# A minibinder on the strand edge of ribonuclease VapC12

The binder covers a largely hydrophobic surface of ribonuclease VapC12, from Actinomycetes, made up of a strand near the N-terminus, strands near the C-terminus and the adjoining helices.

Target sequence: MAGETLVAPELVDLEVVSVWCRQVAARLMPARRAASAVADLADLPLRRFSHRPLLHRIWQLRHTVTPYDAAYIALAEAFQVVLVTADARLSRASGVHCEIAAIGGR

Starting binder, 74 residues: MKKKIKYVLSPDLAAGLFTEDLTPEEKKIKRKIAKKIRKKYKNVDIWADFGKDKVFVIYQDKETKELYGELEKL

In silico complex, binder last:
């Protein structure tokens, strides 16, 4: 089985750090663990893409999802690949033109 | 090996992978998946994020640093 390349909008880094900020503030994770995870994220050779070519599609999706979510959807549509997410609500979004695989929310 | 874009990764999933917090049963499954991956890629680090009936696995070659992802049914 061949490995598959992972991509994301550049925004992903700020959004991941934002998730960890909220978890630390809610006392769900120690700040030291989050700081270590930030370092790991910074070293991750994830292919990151600009949202600028996606802005028209992000705008079209404005009634369905936030622009932040739309960036991921639009990128997945552009490459015609699967968006993998922990948010089951995204898999139910109407008007999207990519497959969304929700695997979080156990 | 042909490199092909396959997955866009959401921030919620990415966040969970770096702070991996697996149950004993999930660790057992991860070890099984890891054995399969290591038959083909000898020198990799592996992370997994589990859902109800799927697991998303990221692995990185320790030498080349290339990053791969696979979606597996449980």

The binder's first strand forms backbone hydrogen bonds with target Val7, Val82 and Val84, while its first helix lies against target Val19 and Trp20. All structures here are predicted, and each outcome reflects a computed score for the interface, with nothing measured. Each design alters the incumbent, the best binder so far.

## 1. P11K and T19E

In the binder's first helix, Pro11 rests against target Glu15 and Tyr72, while Thr19 contacts target Trp20, Met29 and Arg33. With both changed, the score is essentially level and the incumbent stays. Lys11 forms a salt bridge with target Glu15 and Glu19 a hydrogen bond with target Trp20, but the Tyr72 and Arg33 contacts disappear. Gains and losses may cancel.

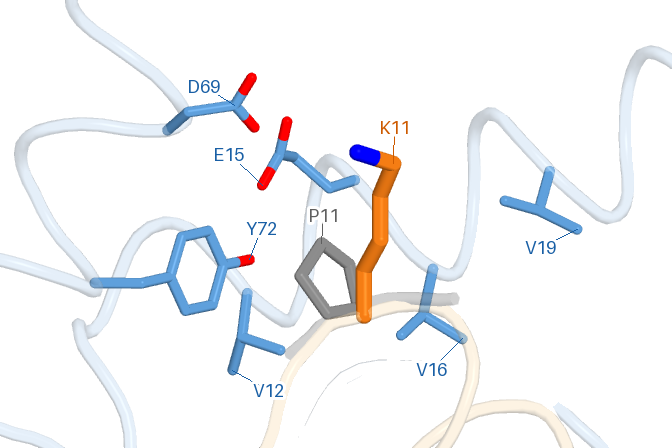
P11K near target Glu15 and Tyr72, with the old side chain gray, the new one orange and target residues blue. The close-ups each come from a single predicted structure, whose polar contacts are dashed; the text follows the consensus of the predictions, so the two can differ.

## 2. F50Y

Binder Phe50, in the second strand, grazes target Ile103 and Arg106. Tyrosine scores about the same and is not kept. It brushes only Ile103, and its added hydroxyl finds no evident partner.

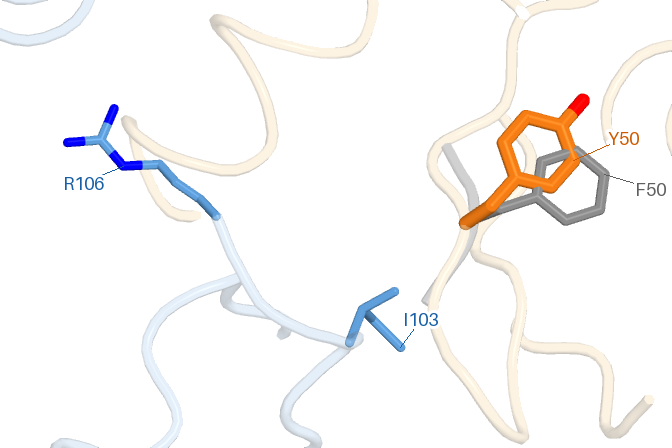
F50Y beside target Ile103 and Arg106.

## 3. F56L and E70D

Phe56, in the binder's third strand, sits against target Leu6, Val84 and Ile103, whereas Glu70, in the fourth, has no lasting partner on the target. The pair is inferior by the score. Leu56 only skims Val84 and Ile103, and Asp70 remains unengaged. Thinner hydrophobic packing is a plausible cause, though neither change is tested alone.

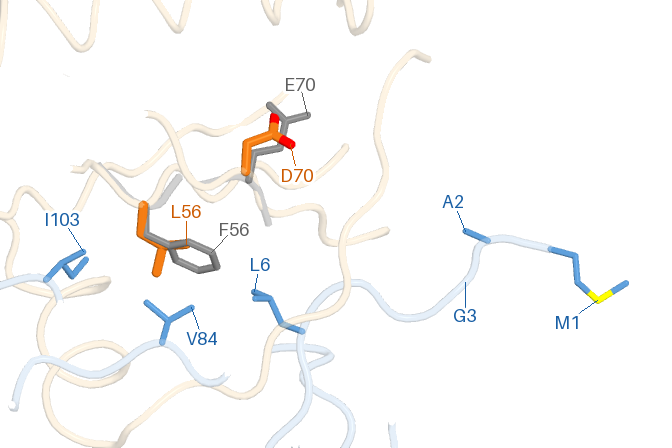
F56L and E70D with target Met1, Ala2, Gly3, Leu6, Val84 and Ile103.

## 4. K3F

Lys3, in the binder's opening loop, makes no consistent contact with the target. Phenylalanine here gives an inferior score. The ring brushes target Gly3, Thr5 and Arg47, and binder Leu67 loses target Pro45. The change may expose a hydrophobic group without burying it usefully.

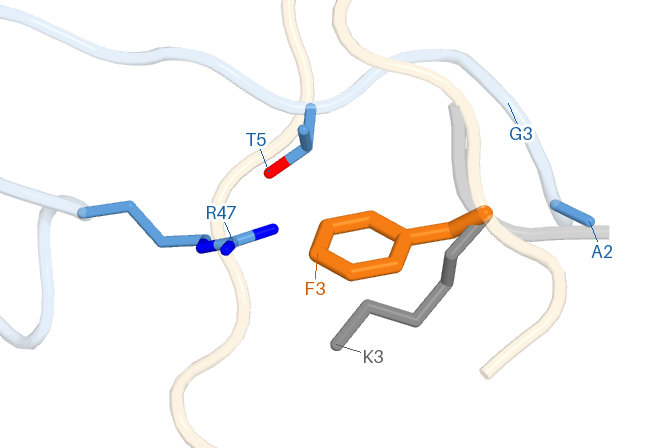
K3F near target Gly3, Thr5 and Arg47.

## 5. Y7F

Binder Tyr7, in the first strand, lies against target Leu6, Val82 and Val84, and its backbone hydrogen-bonds to target Thr5 and Val7. By the score, removing its hydroxyl is inferior. Phe7 retains all these contacts, although binder Leu67 loses target Pro45. The hydroxyl seems to matter, but the contacts do not show why.

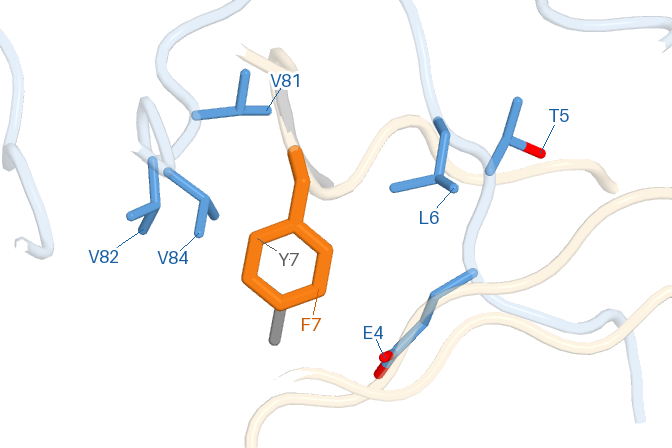
Y7F among target Leu6, Val82 and Val84.

## 6. E70S

Serine replaces binder Glu70, which has no regular hold on the target. The score hardly moves, and glutamate stays. Ser70 is equally detached. Binder Leu67 again loses target Pro45, so that loss alone probably does not explain the previous two results.

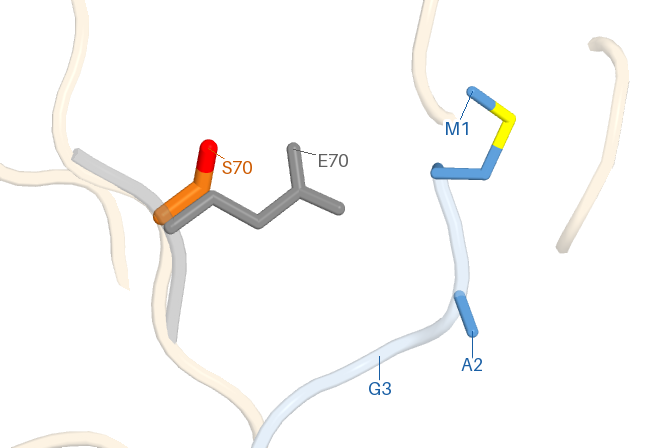
E70S near target Met1, Ala2 and Gly3.

## 7. Y7V

Valine takes the place of binder Tyr7 and its ring against target Leu6, Val82 and Val84. This design is inferior by the score. The prediction finds no reliable placement for the binder, so contacts cannot be read. Valine suits strands but may be too short here.

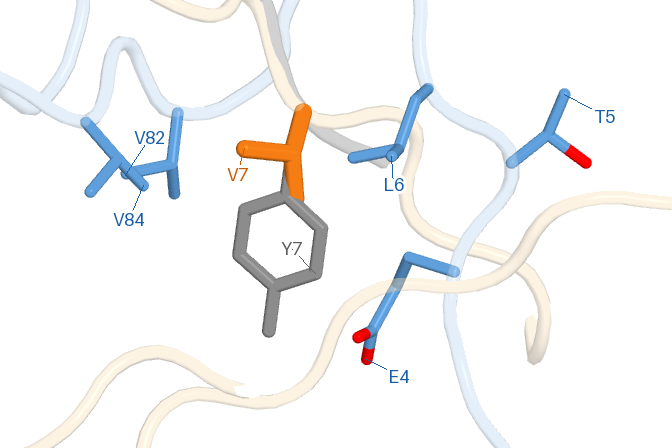
Y7V with target Leu6, Val82 and Val84.

## 8. Y7H and D12N

Histidine replaces binder Tyr7 over the same hydrophobic patch, and asparagine replaces binder Asp12, a first-helix residue close to the like charge of target Asp87. The score rates the combination inferior. The binder's position is again uncertain, and any benefit from easing the repulsion cannot be separated from the loss of tyrosine.

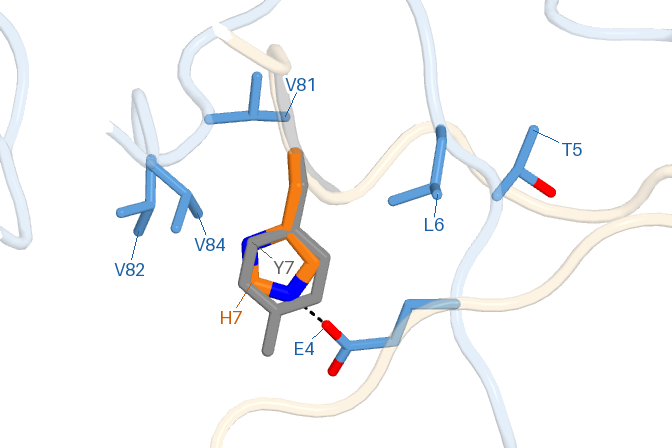
Y7H with target Leu6, Val82 and Val84.

## 9. D49N

Binder Asp49, in the second strand, lightly touches target Ile103. Asparagine is superior by the score, and this design becomes the incumbent. Asn49 makes the same slight contact, which leaves the gain unexplained. A neutral amide may simply cost less than a charge beside a hydrophobic side chain.

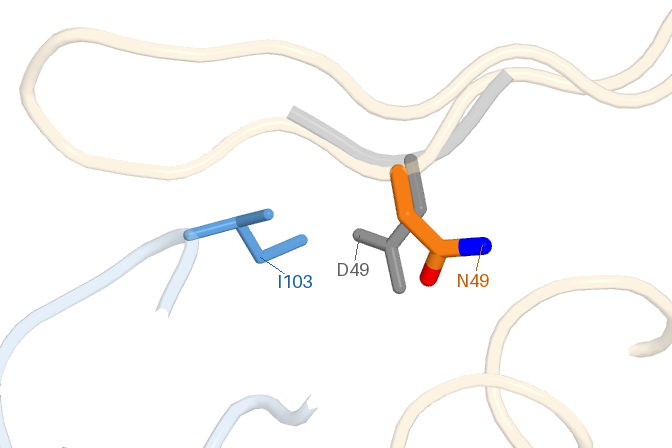
D49N beside target Ile103.

## 10. K6Y

Just before the first strand, binder Lys6 makes backbone hydrogen bonds with target Thr5 and Val82. Tyrosine proves inferior by the score. It leans on target Thr5 and Val81, but both bonds vanish and binder Ile5 loses Val81. New contacts with target Glu4 elsewhere apparently fail to repay the disturbed backbone pairing.

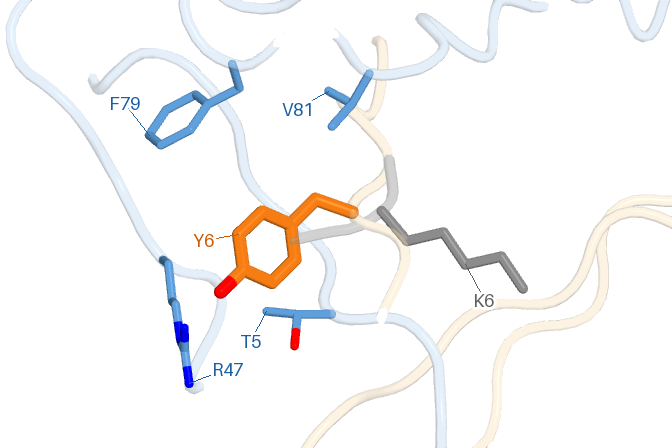
K6Y near target Thr5, Phe79 and Val81.

## 11. G51K

Gly51, in a binder loop, skims target Ile103 and Gly104. With lysine, the score is far inferior. Lys51 presses more closely on both residues, so lost contact is not the explanation. The loop may need a backbone shape that glycine adopts more easily.

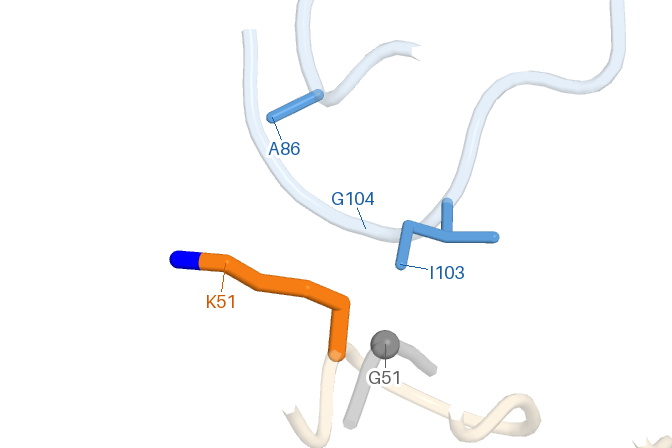
G51K beside target Ile103 and Gly104.

## 12. Y7V

Valine again replaces binder Tyr7 over target Leu6, Val82 and Val84, now with Asn49 present. The result is far inferior by the score. Val7 merely grazes target Val7, Val81, Val82 and Val84, and both of the position's backbone hydrogen bonds are gone. The large side chain probably helps hold the strand in place.

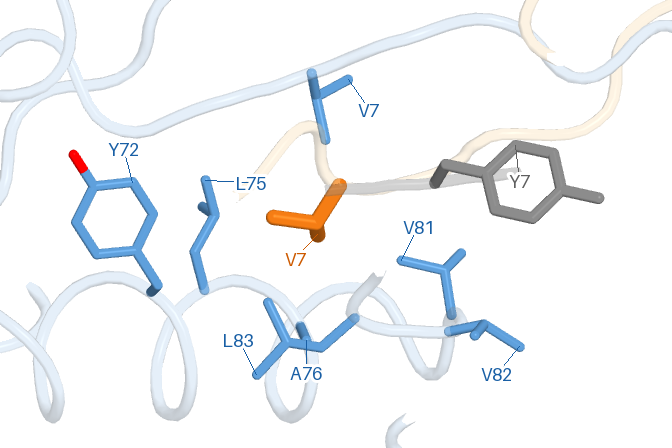
Y7V near target Val7, Val81 and Val82.

## 13. Y7H

Histidine, this time as a lone change, replaces binder Tyr7 against target Leu6, Val82 and Val84. It scores as inferior to the incumbent. His7 keeps Leu6, Val84 and the bond to target Val7, but loses Val82 and the bond to target Thr5. Binder Thr19 also slips from target Trp20 and Met29. A smaller, more polar ring seems to cover the patch less well.

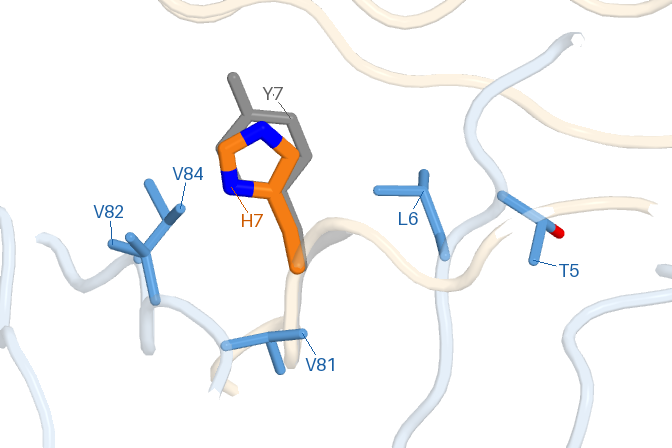
Y7H among target Leu6, Val82 and Val84.

## 14. V8R

Binder Val8, in the first strand, nestles among target Val7, Tyr72, Leu75, Ala76 and Leu83, with backbone bonds to target Val82 and Val84. Arginine is far inferior by the score. No dependable bound arrangement emerges, probably because a long, charged side chain cannot fit this hydrophobic pocket.

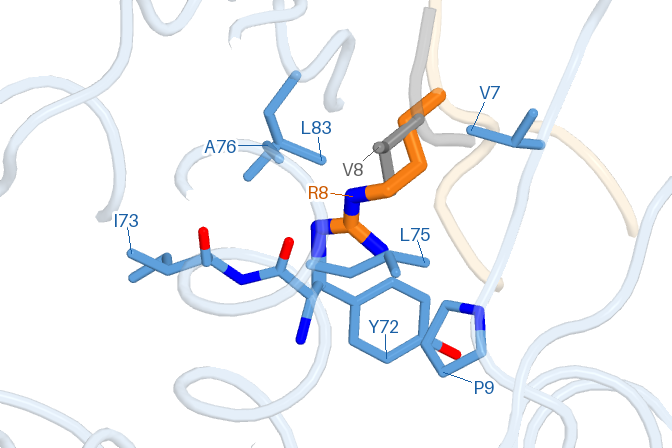
V8R among target Val7, Tyr72, Leu75, Ala76 and Leu83.

## 15. Y7R

Arginine is substituted for binder Tyr7, which covers target Leu6, Val82 and Val84. The score marks this design as far inferior. Arg7 keeps Val84 and the backbone bonds and gains a salt bridge with target Glu4, yet gives up Leu6 and Val82. Binder Ile5 also leaves target Val7, Phe79 and Val81. The charge pair appears to be a poor trade for that packing.

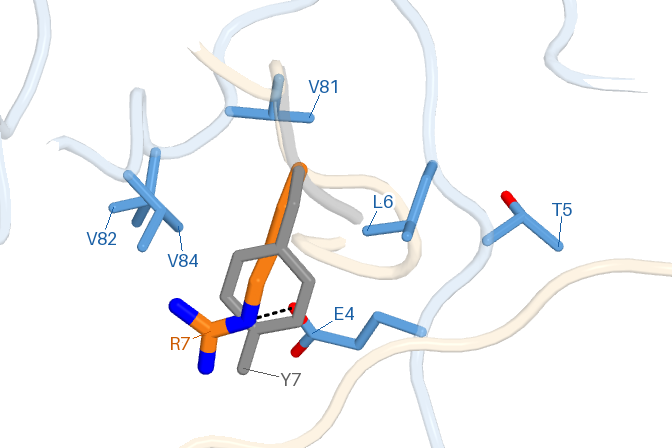
Y7R near target Glu4, Leu6, Val82 and Val84.

## 16. Y7G

Glycine removes the side chain of binder Tyr7 from target Leu6, Val82 and Val84 altogether. It is far inferior by the score, and the prediction cannot place the binder with confidence. Glycine likely both uncovers the patch and loosens the strand.

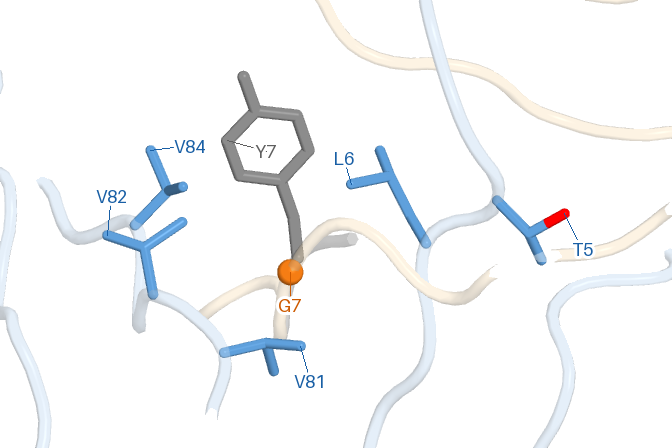
Y7G with target Leu6, Val82 and Val84.

## 17. G69A

Binder Gly69, in the fourth strand, makes a backbone hydrogen bond to target Thr5. Alanine gives a superior score and joins Asn49 in the new incumbent. Ala69 trades that bond for contact with target Leu6. Elsewhere, binder Asp53 and Lys54 gain backbone bonds to target Ile103, and binder Lys52 meets target Gly104. The methyl group may add hydrophobic contact while steadying the sheet.

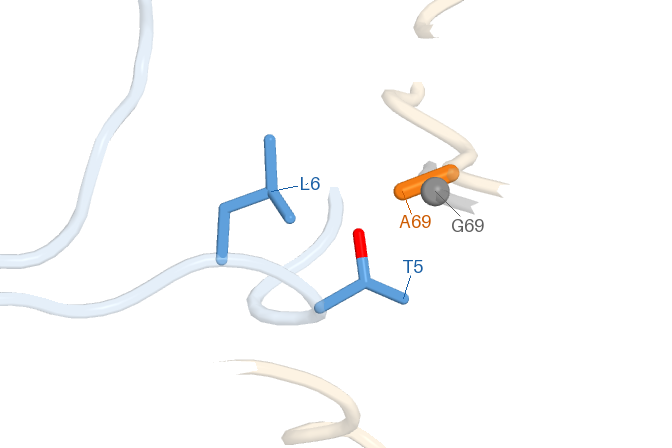
G69A beside target Thr5 and Leu6.

## 18. I58L

In the third strand, binder Ile58 makes glancing contact with target Leu6 and Leu44. Leucine is about even by the score, so isoleucine remains. Leu58 settles against Leu44 but no longer reaches Leu6, apparently an equal exchange.

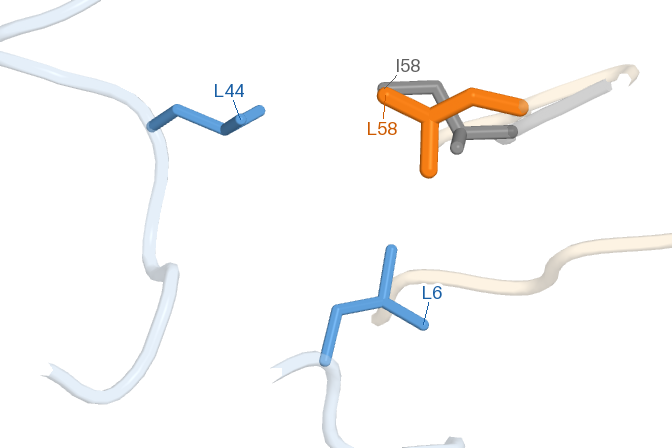
I58L near target Leu6 and Leu44.

## 19. R31K and Y68W

Neither Arg31, in the binder's second helix, nor Tyr68, in its fourth strand, consistently touches the target in the incumbent. Together the changes are superior by the score, and both are kept. Trp68 lies against target Gly3 and Glu4 and hydrogen-bonds to the backbone of target Ala2, while binder Leu67 loses target Leu44. Lys31 stays clear of the target. The broad indole ring is the likelier contributor, but no design isolates it.

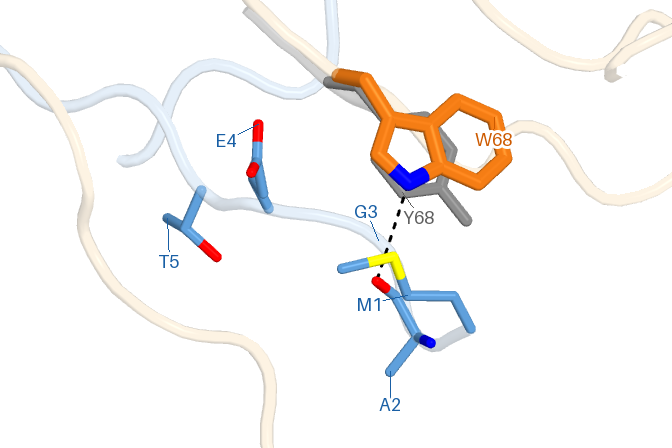
Y68W beside target Ala2, Gly3 and Glu4.

## The resulting binder

The best design overall: MKKKIKYVLSPDLAAGLFTEDLTPEEKKIKKKIAKKIRKKYKNVDIWANFGKDKVFVIYQDKETKELWAELEKL

It carries D49N, G69A, R31K and Y68W. By the score it is far superior to the start, and its interface is predicted with confidence.

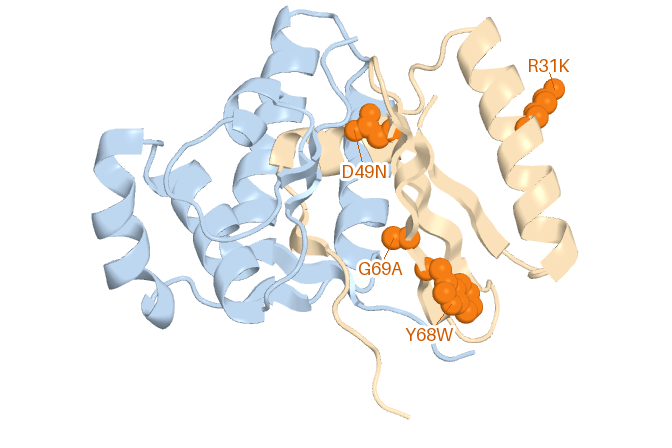
The whole final complex, with the target pale blue, the binder pale orange and side chains that differ from the start as orange spheres.

## What this target wants

The predictions favor a binder strand paired with the target's backbone and anchored by hydrophobic side chains. Binder position 7 prefers tyrosine, over target Leu6, Val82 and Val84, to every alternative tried, even phenylalanine. Position 8 appears to need a compact nonpolar residue such as valine for the pocket by target Tyr72, Leu75 and Leu83. Binder Leu13 and Phe18 extend the modelled hydrophobic interface to target Ile103 and Trp20 respectively, though neither is varied.

Around this core, the predictions favor neutral asparagine at binder position 49, glycine at 51, and alanine at 69 against target Leu6. More tentatively, they favor phenylalanine at 56 and tryptophan at 68 along the target's N-terminus.

They argue against shrinking or charging Tyr7, putting arginine in the Val8 pocket, and the aromatic replacements tried at binder Lys3 and Lys6. A new salt bridge is not expected to strengthen binding here if it costs hydrophobic packing.